# A nanobody against chloroplast initiation factor IF-1

The target, chloroplastic translation initiation factor IF-1: MKEQKLIHEGLITESLPNGMFWVRLDNEDLVLGYVSGRIRRSFIRILPGDRVKIEVSRYDSTRGRIIYRLRNKDSND

The starting nanobody (VHH): QVQLQESGGGLVQAGGSLRLSCAASGSSISKYIMGWYRQAPGKQRELVAVIIRRGPSYADSVKGRFTISRDNAKNTVYLQMDSLRPEDTAVYYCNAIDTRPPIQHYWGQGTQVTVSS

Predicted starting complex, target first:
Amino acid sequence: MKEQKLIHEGLITESLPNGMFWVRLDNEDLVLGYVSGRIRRSFIRILPGDRVKIEVSRYDSTRGRIIYRLRNKDSND
Amino acid sequence: QVQLQESGGGLVQAGGSLRLSCAASGSSISKYIMGWYRQAPGKQRELVAVIIRRGPSYADSVKGRFTISRDNAKNTVYLQMDSLRPEDTAVYYCNAIDTRPPIQHYWGQGTQVTVSS
Repeated sequence: MKEQKLIHEGLITESLPNGMFWVRLDNEDLVLGYVSGRIRRSFIRILPGDRVKIEVSRYDSTRGRIIYRLRNKDSND
Repeated sequence: QVQLQESGGGLVQAGGSLRLSCAASGSSISKYIMGWYRQAPGKQRELVAVIIRRGPSYADSVKGRFTISRDNAKNTVYLQMDSLRPEDTAVYYCNAIDTRPPIQHYWGQGTQVTVSS
């Protein structure tokens, strides 16, 4: 059965050079994220603490494309 | 606190191979996200290879030529570099990320790799 679980929610934990980020998915996995062209063209700044939707590559599940910045309420709850 | 020491760099002809080692002490590498970065003159430090829970991940420029591996029993991480090119010339750094908050990075001092044409 083919799954469509390529889109995850996660937390940006760190900015990296070259427009990349460490992203902790809600299932606790870490993946490498990069911003989509849409986000880049919209001048949305991605910062540590932001929550995002990330499309994880089926070909390379260690990497994903950040497609959406959620409203960032960093929870220390 | 983990301490990292790289070895295996040097001068090599284009098309050649090198194997870098990163010996860790003070803590088990099993607790960290282990990786290799490099920095060429005049450029920003860039990720080369990393081992995360989902598997190894590589920069596009090295995929198919470089292989990261680790040996938890020897507390050591390796970077096998094959089909080397002059553009691979850089200082290579071993890195350990403690992902428990607060997130901390530990770096080795680096080892020079020079690829002549």

The site lay mainly on the target's β-strands, where W22, L30 and L32 offered nonpolar surface and E14, R24, D29, S61 and T62 offered polar partners. In the starting design, binder L47, V50, I52 and I97 rested against target W22 or L32. From CDR2, R53 and R54 formed salt bridges with target D29, while CDR3 reached target T13, E14 and R24. Positions are numbered sequentially along each chain, without an antibody numbering scheme.

Nothing was tested at the bench: the structures and all effects on binding are a model's predictions. In each round a script made one or more swaps in the baseline, the best design up to that point, and the variant was compared with it.

## CDR2 and the target's D29 and T62

Round 1 changed Y to F at position 58, and the modelled interface was essentially unchanged. Either ring only grazed target R63, which suggested that the tyrosine hydroxyl contributed little. The baseline kept its tyrosine.

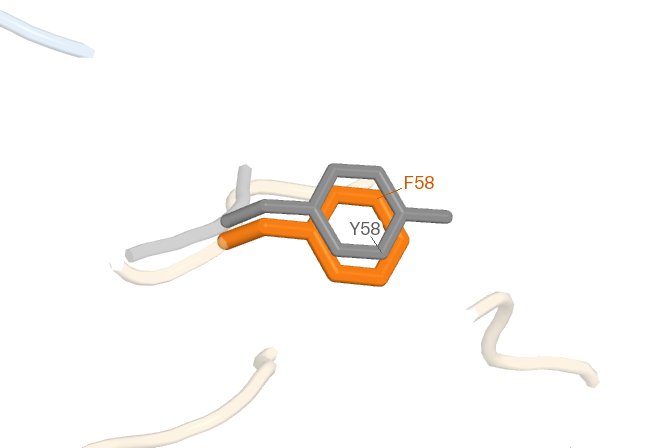
Y to F at position 58, old side chain in gray and new in orange, with no target residue (blue in these close-ups) near enough to draw. In every panel, a dashed line is a polar contact in that particular model; the text counts only contacts that most of the models share.

With R to Y at position 54 in round 2, the modelled interface deteriorated sharply. Besides its salt bridge to target D29, the arginine had donated a hydrogen bond to the backbone of S61 and lain against V31 and T62. The variant could not be placed with confidence, plausibly because a rigid, neutral ring lacks arginine's charge and flexible reach.

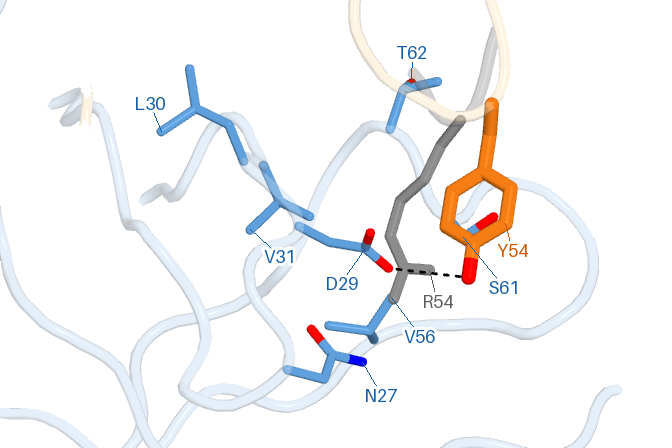
R to Y at position 54, with target D29, V31, S61 and T62 among the residues shown.

Round 3 swapped P to F at position 56, and the modelled interface deteriorated. Proline had just brushed target T62, and phenylalanine did no more than brush T62 and D60. Binder I33 gained contact with target L30, so the contacts did not account for the decline. The starting design remained the baseline.

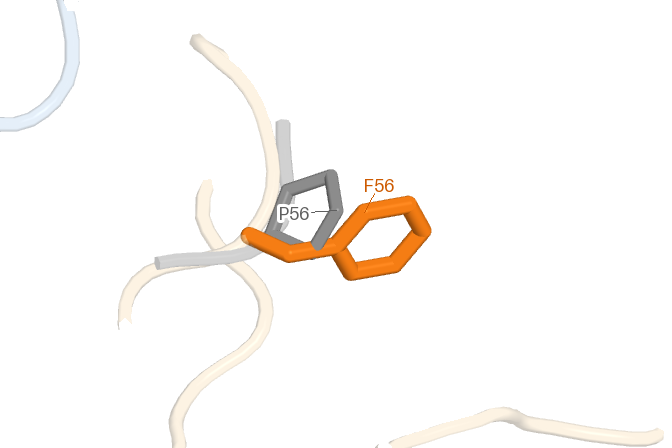
P to F at position 56, with no target residue in drawing range.

## The CDR3 and CDR2 loops

The modelled interface improved in round 4, on changing P to G at position 102. Neither residue made lasting contact with the target, so the effect was probably indirect: glycine permits backbone angles that proline forbids and may have let CDR3 settle more comfortably. Binder I33 again met target L30, though round 3 had shown that this alone did not ensure a gain. G102 entered the baseline.

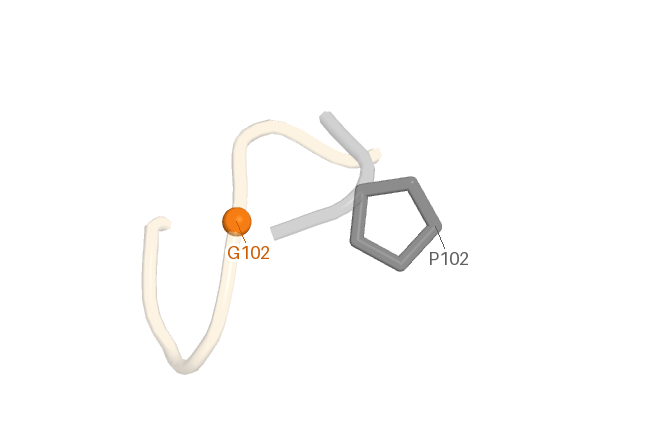
P to G at position 102, with no target residue close enough to appear.

Round 5 combined V to L at position 50, R to K at 54 and G to Q at 55. The modelled interface deteriorated severely, leaving no reliable pose. Binder V50 had sat against target W22, and G55 had skimmed T62. Lysine preserved the charge at 54 but lacked arginine's broad hydrogen-bonding group, a possible cause that could not be separated from the other swaps.

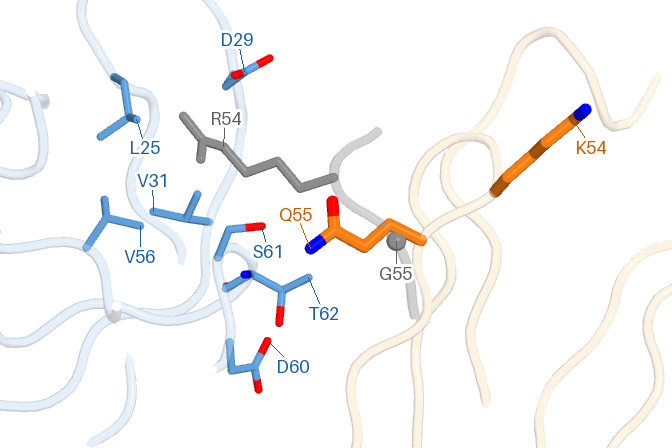
R to K at position 54 and G to Q at 55, laid onto the earlier pose near target D29, V31, S61 and T62.

In round 6, P to F at position 56 was tried on the G102 baseline, and once more the modelled interface deteriorated. The ring hardly reached target T62, while neighbouring binder S57 stopped packing against that residue. A bulky aromatic group may have disturbed the loop without finding a surface to cover.

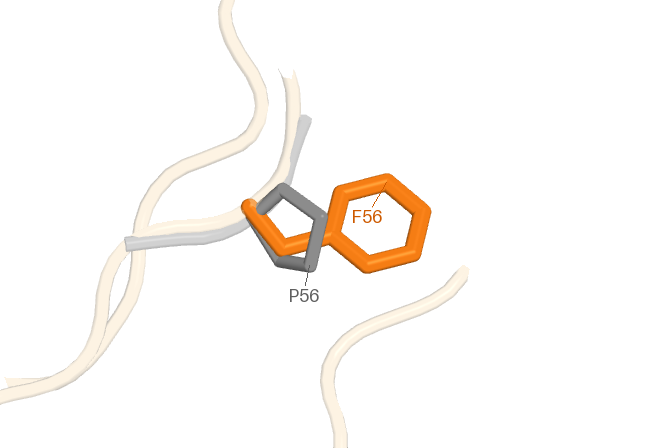
P to F at position 56, with no target residue near enough to show.

P to L at position 56, in round 7, left the modelled interface about level. Leucine touched target T62 as lightly as proline had, suggesting that proline's rigidity was dispensable here. With nothing gained, the baseline stood.

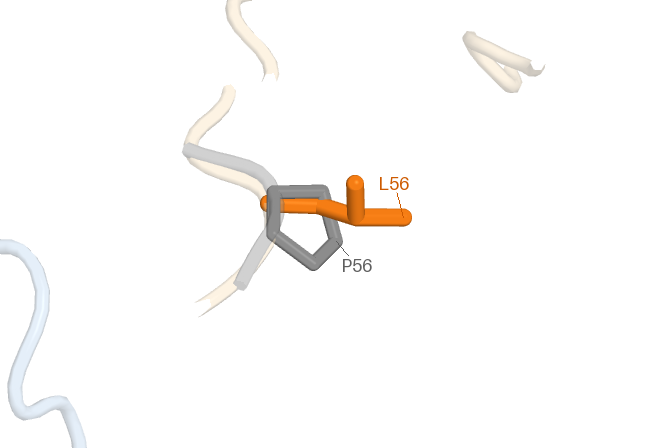
P to L at position 56, with no target residue within drawing distance.

Round 8 brought R to K at position 54, P to G at 56 and P to D at 101, and the modelled interface deteriorated greatly. No dependable pose emerged. The prolines had only glanced off target T62 and R24, respectively, whereas binder R54 had been closely engaged with D29 and S61. That made the lysine a suspect again, although removing both prolines could also have loosened the loops.

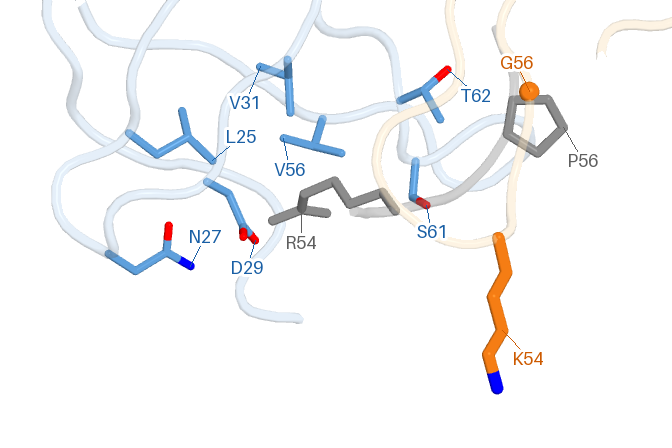
R to K at position 54 and P to G at 56, superimposed on the earlier pose beside target D29, V31, S61 and T62.

## CDR1, CDR2 and the surface around L30

Round 9 exchanged K to R at position 31, and the modelled interface held steady. Neither side chain kept contact with the target, so this conservative CDR1 swap apparently had little to act on. It was not carried forward.

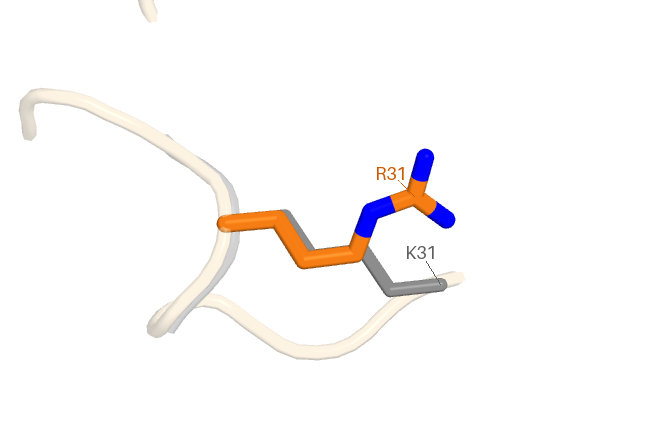
K to R at position 31, with no target residue close enough to draw.

Round 10 made the swaps I to L at position 33, R to D at 53 and P to I at 101. The modelled interface deteriorated drastically, and the complex had no trustworthy arrangement. Binder I33 had leaned on target L30, P101 had grazed R24, and R53 had paired with D29. Aspartate facing aspartate would be expected to repel, but the charge reversal was not tested alone.

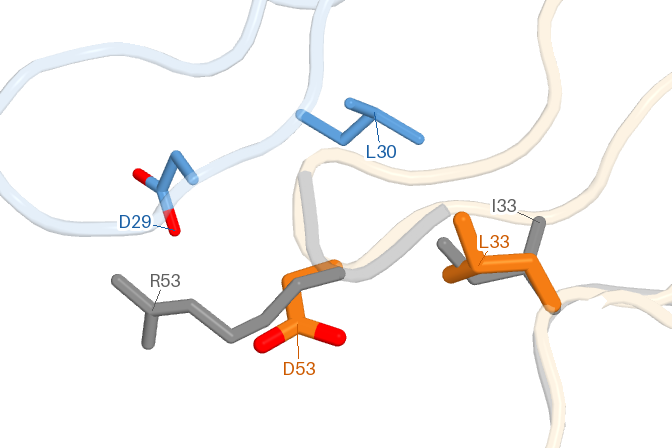
R to D at position 53 and I to L at 33, laid onto the earlier pose next to target D29 and L30.

The modelled interface barely moved in round 11, after P to I at position 56, and the baseline was retained. Isoleucine stayed at the fringe of target T62, while binder S57 lost both its hydrogen bond and its packing there. Those contacts therefore seemed expendable, and the S57 loss in round 6 was unlikely to be the whole explanation for that decline.

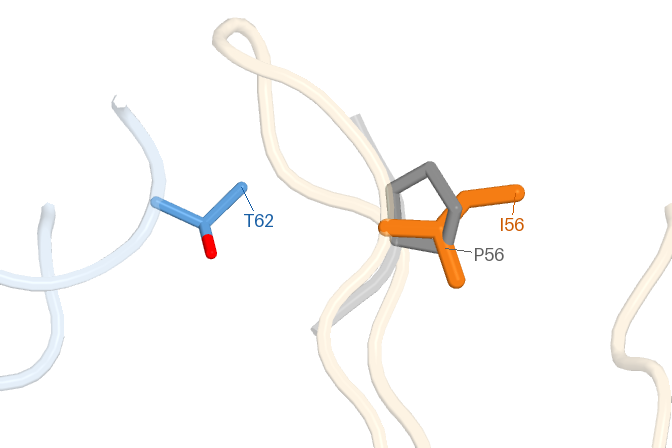
P to I at position 56, beside target T62.

In round 12, V to E at position 50, R to W at 53 and Y to I at 58 together made the modelled interface deteriorate steeply, with no credible pose. The swaps put a carboxylate where valine had met target W22 and removed a cationic partner of D29. They also altered binder residue 58, whose backbone in this baseline hydrogen-bonded to target R63. Burying a charge and losing a salt bridge were both plausible costs, but their shares were unknown.

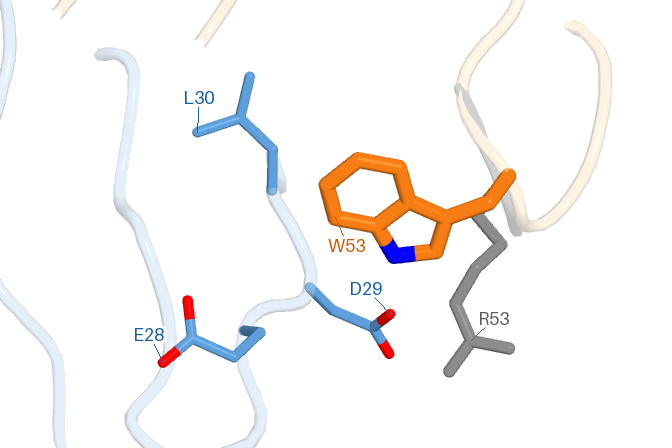
R to W at position 53, set onto the earlier pose near target E28, D29 and L30.

## Polar contacts at E14, D29 and R24

Round 13 changed H to Y at position 105, and the modelled interface deteriorated. Both residues lay against target E14 and hydrogen-bonded to it, so the contacts offered no clear reason. The smaller imidazole, which can also take up a proton, may have suited the glutamate better.

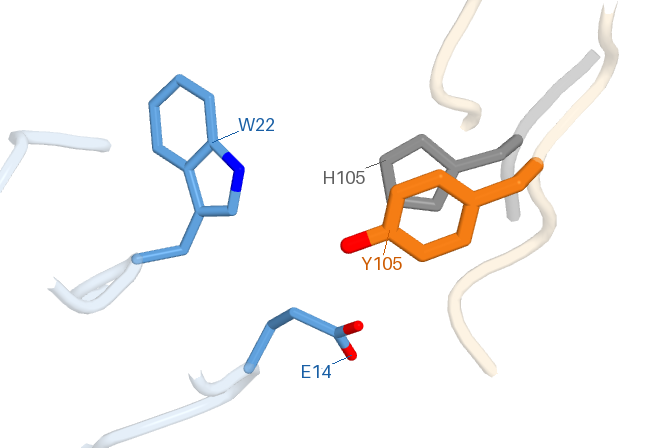
H to Y at position 105, with target E14 and W22.

When round 14 applied R to Y at position 54 to the G102 baseline, the modelled interface deteriorated, though this time a pose was retained. Tyrosine hydrogen-bonded to target D29 and lay against D29, V31 and S61. Gone were the salt bridge, the bond to the S61 backbone, and the packing of binder residues 54 and 57 on target T62. A neutral hydroxyl appeared to be only a partial substitute for arginine.

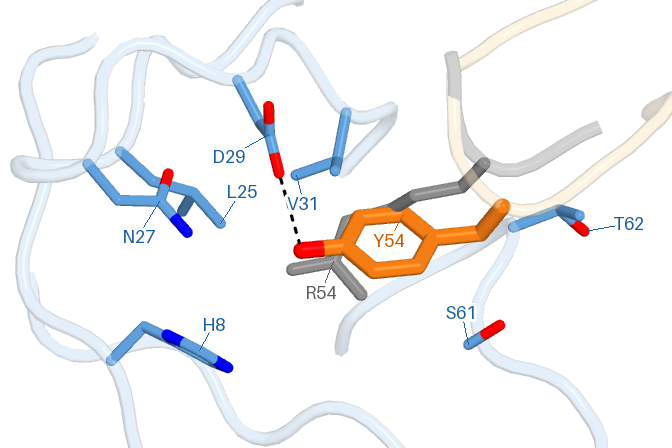
R to Y at position 54, among target residues including D29, V31, S61 and T62.

R to H at position 54 followed in round 15, and the modelled interface deteriorated heavily. The variant found no convincing placement. Histidine, shorter and mostly uncharged, probably could not span target D29 and the S61 backbone as arginine did. Like the tyrosine swaps, this single change pointed to a specific need for R54.

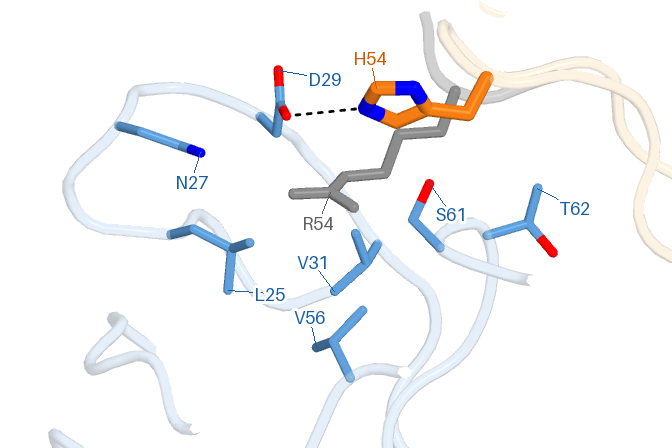
R to H at position 54, shown with target D29, V31, S61 and T62.

Round 16 joined I to V at position 52, G to R at 55 and T to I at 99. The modelled interface deteriorated badly, and the pose became uncertain. Binder I52 had covered target W22, V31 and T62, G55 had brushed T62, and the T99 backbone had hydrogen-bonded to R24. Less nonpolar bulk, a crowded turn or a shifted CDR3 could each have contributed. The baseline was still the design from round 4.

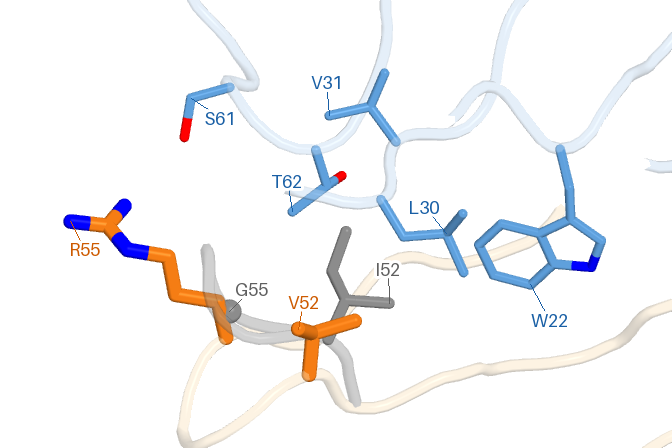
I to V at position 52 and G to R at 55, overlaid on the earlier pose by target W22, L30, V31, S61 and T62.

## The nonpolar surface around W22

Round 17 swapped I to L at position 103, and the modelled interface improved. Isoleucine had rested on target T13 alone, whereas leucine also reached E14, W22 and L30. The two residues are the same size, but leucine branches farther from the backbone, which probably let it spread across this surface. The baseline took up L103.

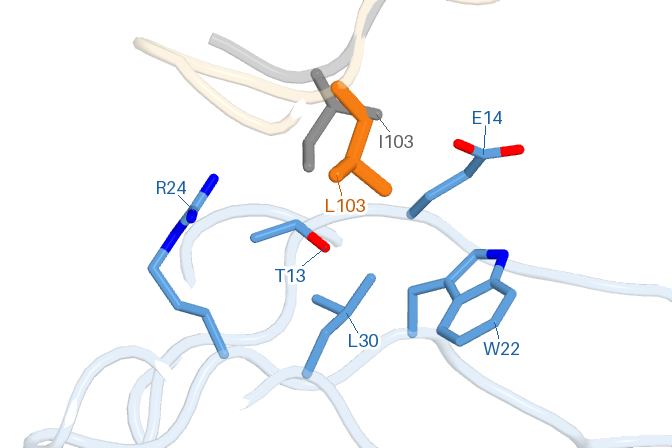
I to L at position 103, with target T13, E14, W22, R24 and L30.

With I to L at position 52, P to I at 56 and I to M at 97 in round 18, the modelled interface improved, and all three swaps entered the baseline. Binder L52 and M97 kept their predecessors' contacts with target W22 and each added L30, while I56 remained marginal. Binder Y37 gained a hydrogen bond to W22, binder L47 packed against it, and the R54 backbone bonded to target S61.

In exchange, binder R54 left target V31, S57 lost its bond to T62, and L103 withdrew from L30. Fuller coverage of W22 and L30 was a reasonable explanation for the net gain, but no single swap could be credited.

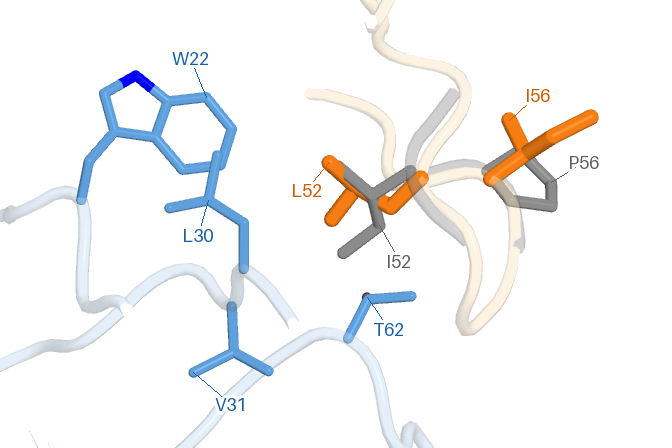
I to L at position 52 and P to I at 56, with target W22, L30, V31 and T62.

Round 19 made the reversions I to P at position 56, M to I at 97 and L to I at 103, and the modelled interface deteriorated. Binder residue 97 lost target L30, and residue 103 retreated from E14 and W22 to T13 alone. Binder S57 recovered its bond to target T62, but the R54 backbone lost its bond to S61. L52 was still present and did not sustain the gain by itself. The result agreed with round 17, although it did not isolate M97.

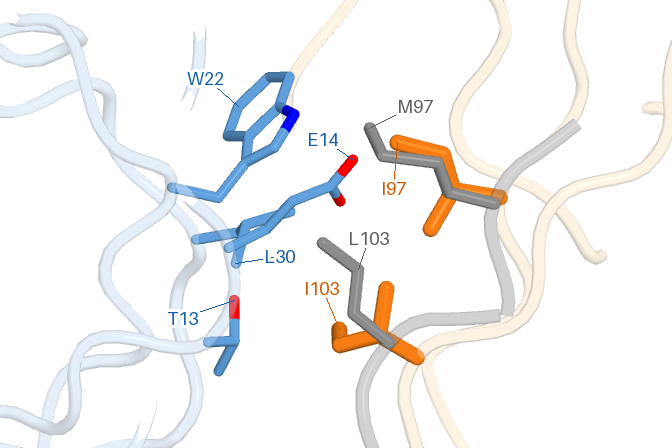
L to I at position 103 and M to I at 97, with target T13, E14, W22 and L30.

## The interface as a whole

The best design overall came from round 18 and differed from the start by L52, I56, M97, G102 and L103. Its modelled interface was greatly improved over the starting one and was predicted with confidence.

Its sequence: QVQLQESGGGLVQAGGSLRLSCAASGSSISKYIMGWYRQAPGKQRELVAVILRRGISYADSVKGRFTISRDNAKNTVYLQMDSLRPEDTAVYYCNAMDTRPGLQHYWGQGTQVTVSS

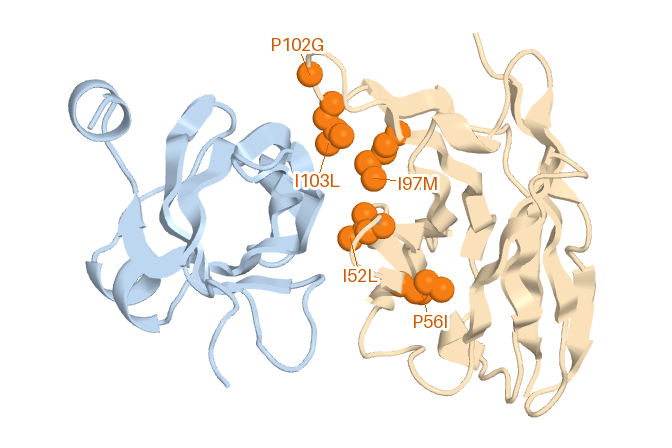
The final complex, with the target in pale blue, the binder in pale orange and the side chains that differ from the start as orange spheres.

The predictions favored a nonpolar cover over target W22 and L30, supplied by binder I33, L47, V50, L52, M97 and L103, with Y37 hydrogen-bonding to W22. Leucine over isoleucine at 103 was established by a single swap, whereas L52 and M97 were supported only in combination. Glycine was preferred to proline at 102, apparently for its effect on the loop.

Around that patch, the predictions favored arginine at binder position 54, linking target D29 and S61, and histidine at 105 against target E14. The binder backbone at 99 and 101 bonded to target R24, while the Y58 backbone and the side chain of binder D60 engaged target R63. Positions 31, 56 and 58 tolerated some substitution.

The swaps to avoid, on these predictions, were tyrosine or histidine at 54, phenylalanine at 56 and tyrosine at 105. Lysine at 54, glutamate at 50, loss of arginine at 53 and loss of glycine at 55 appeared only in combinations that fared very poorly, so they warranted caution without being individually ruled out.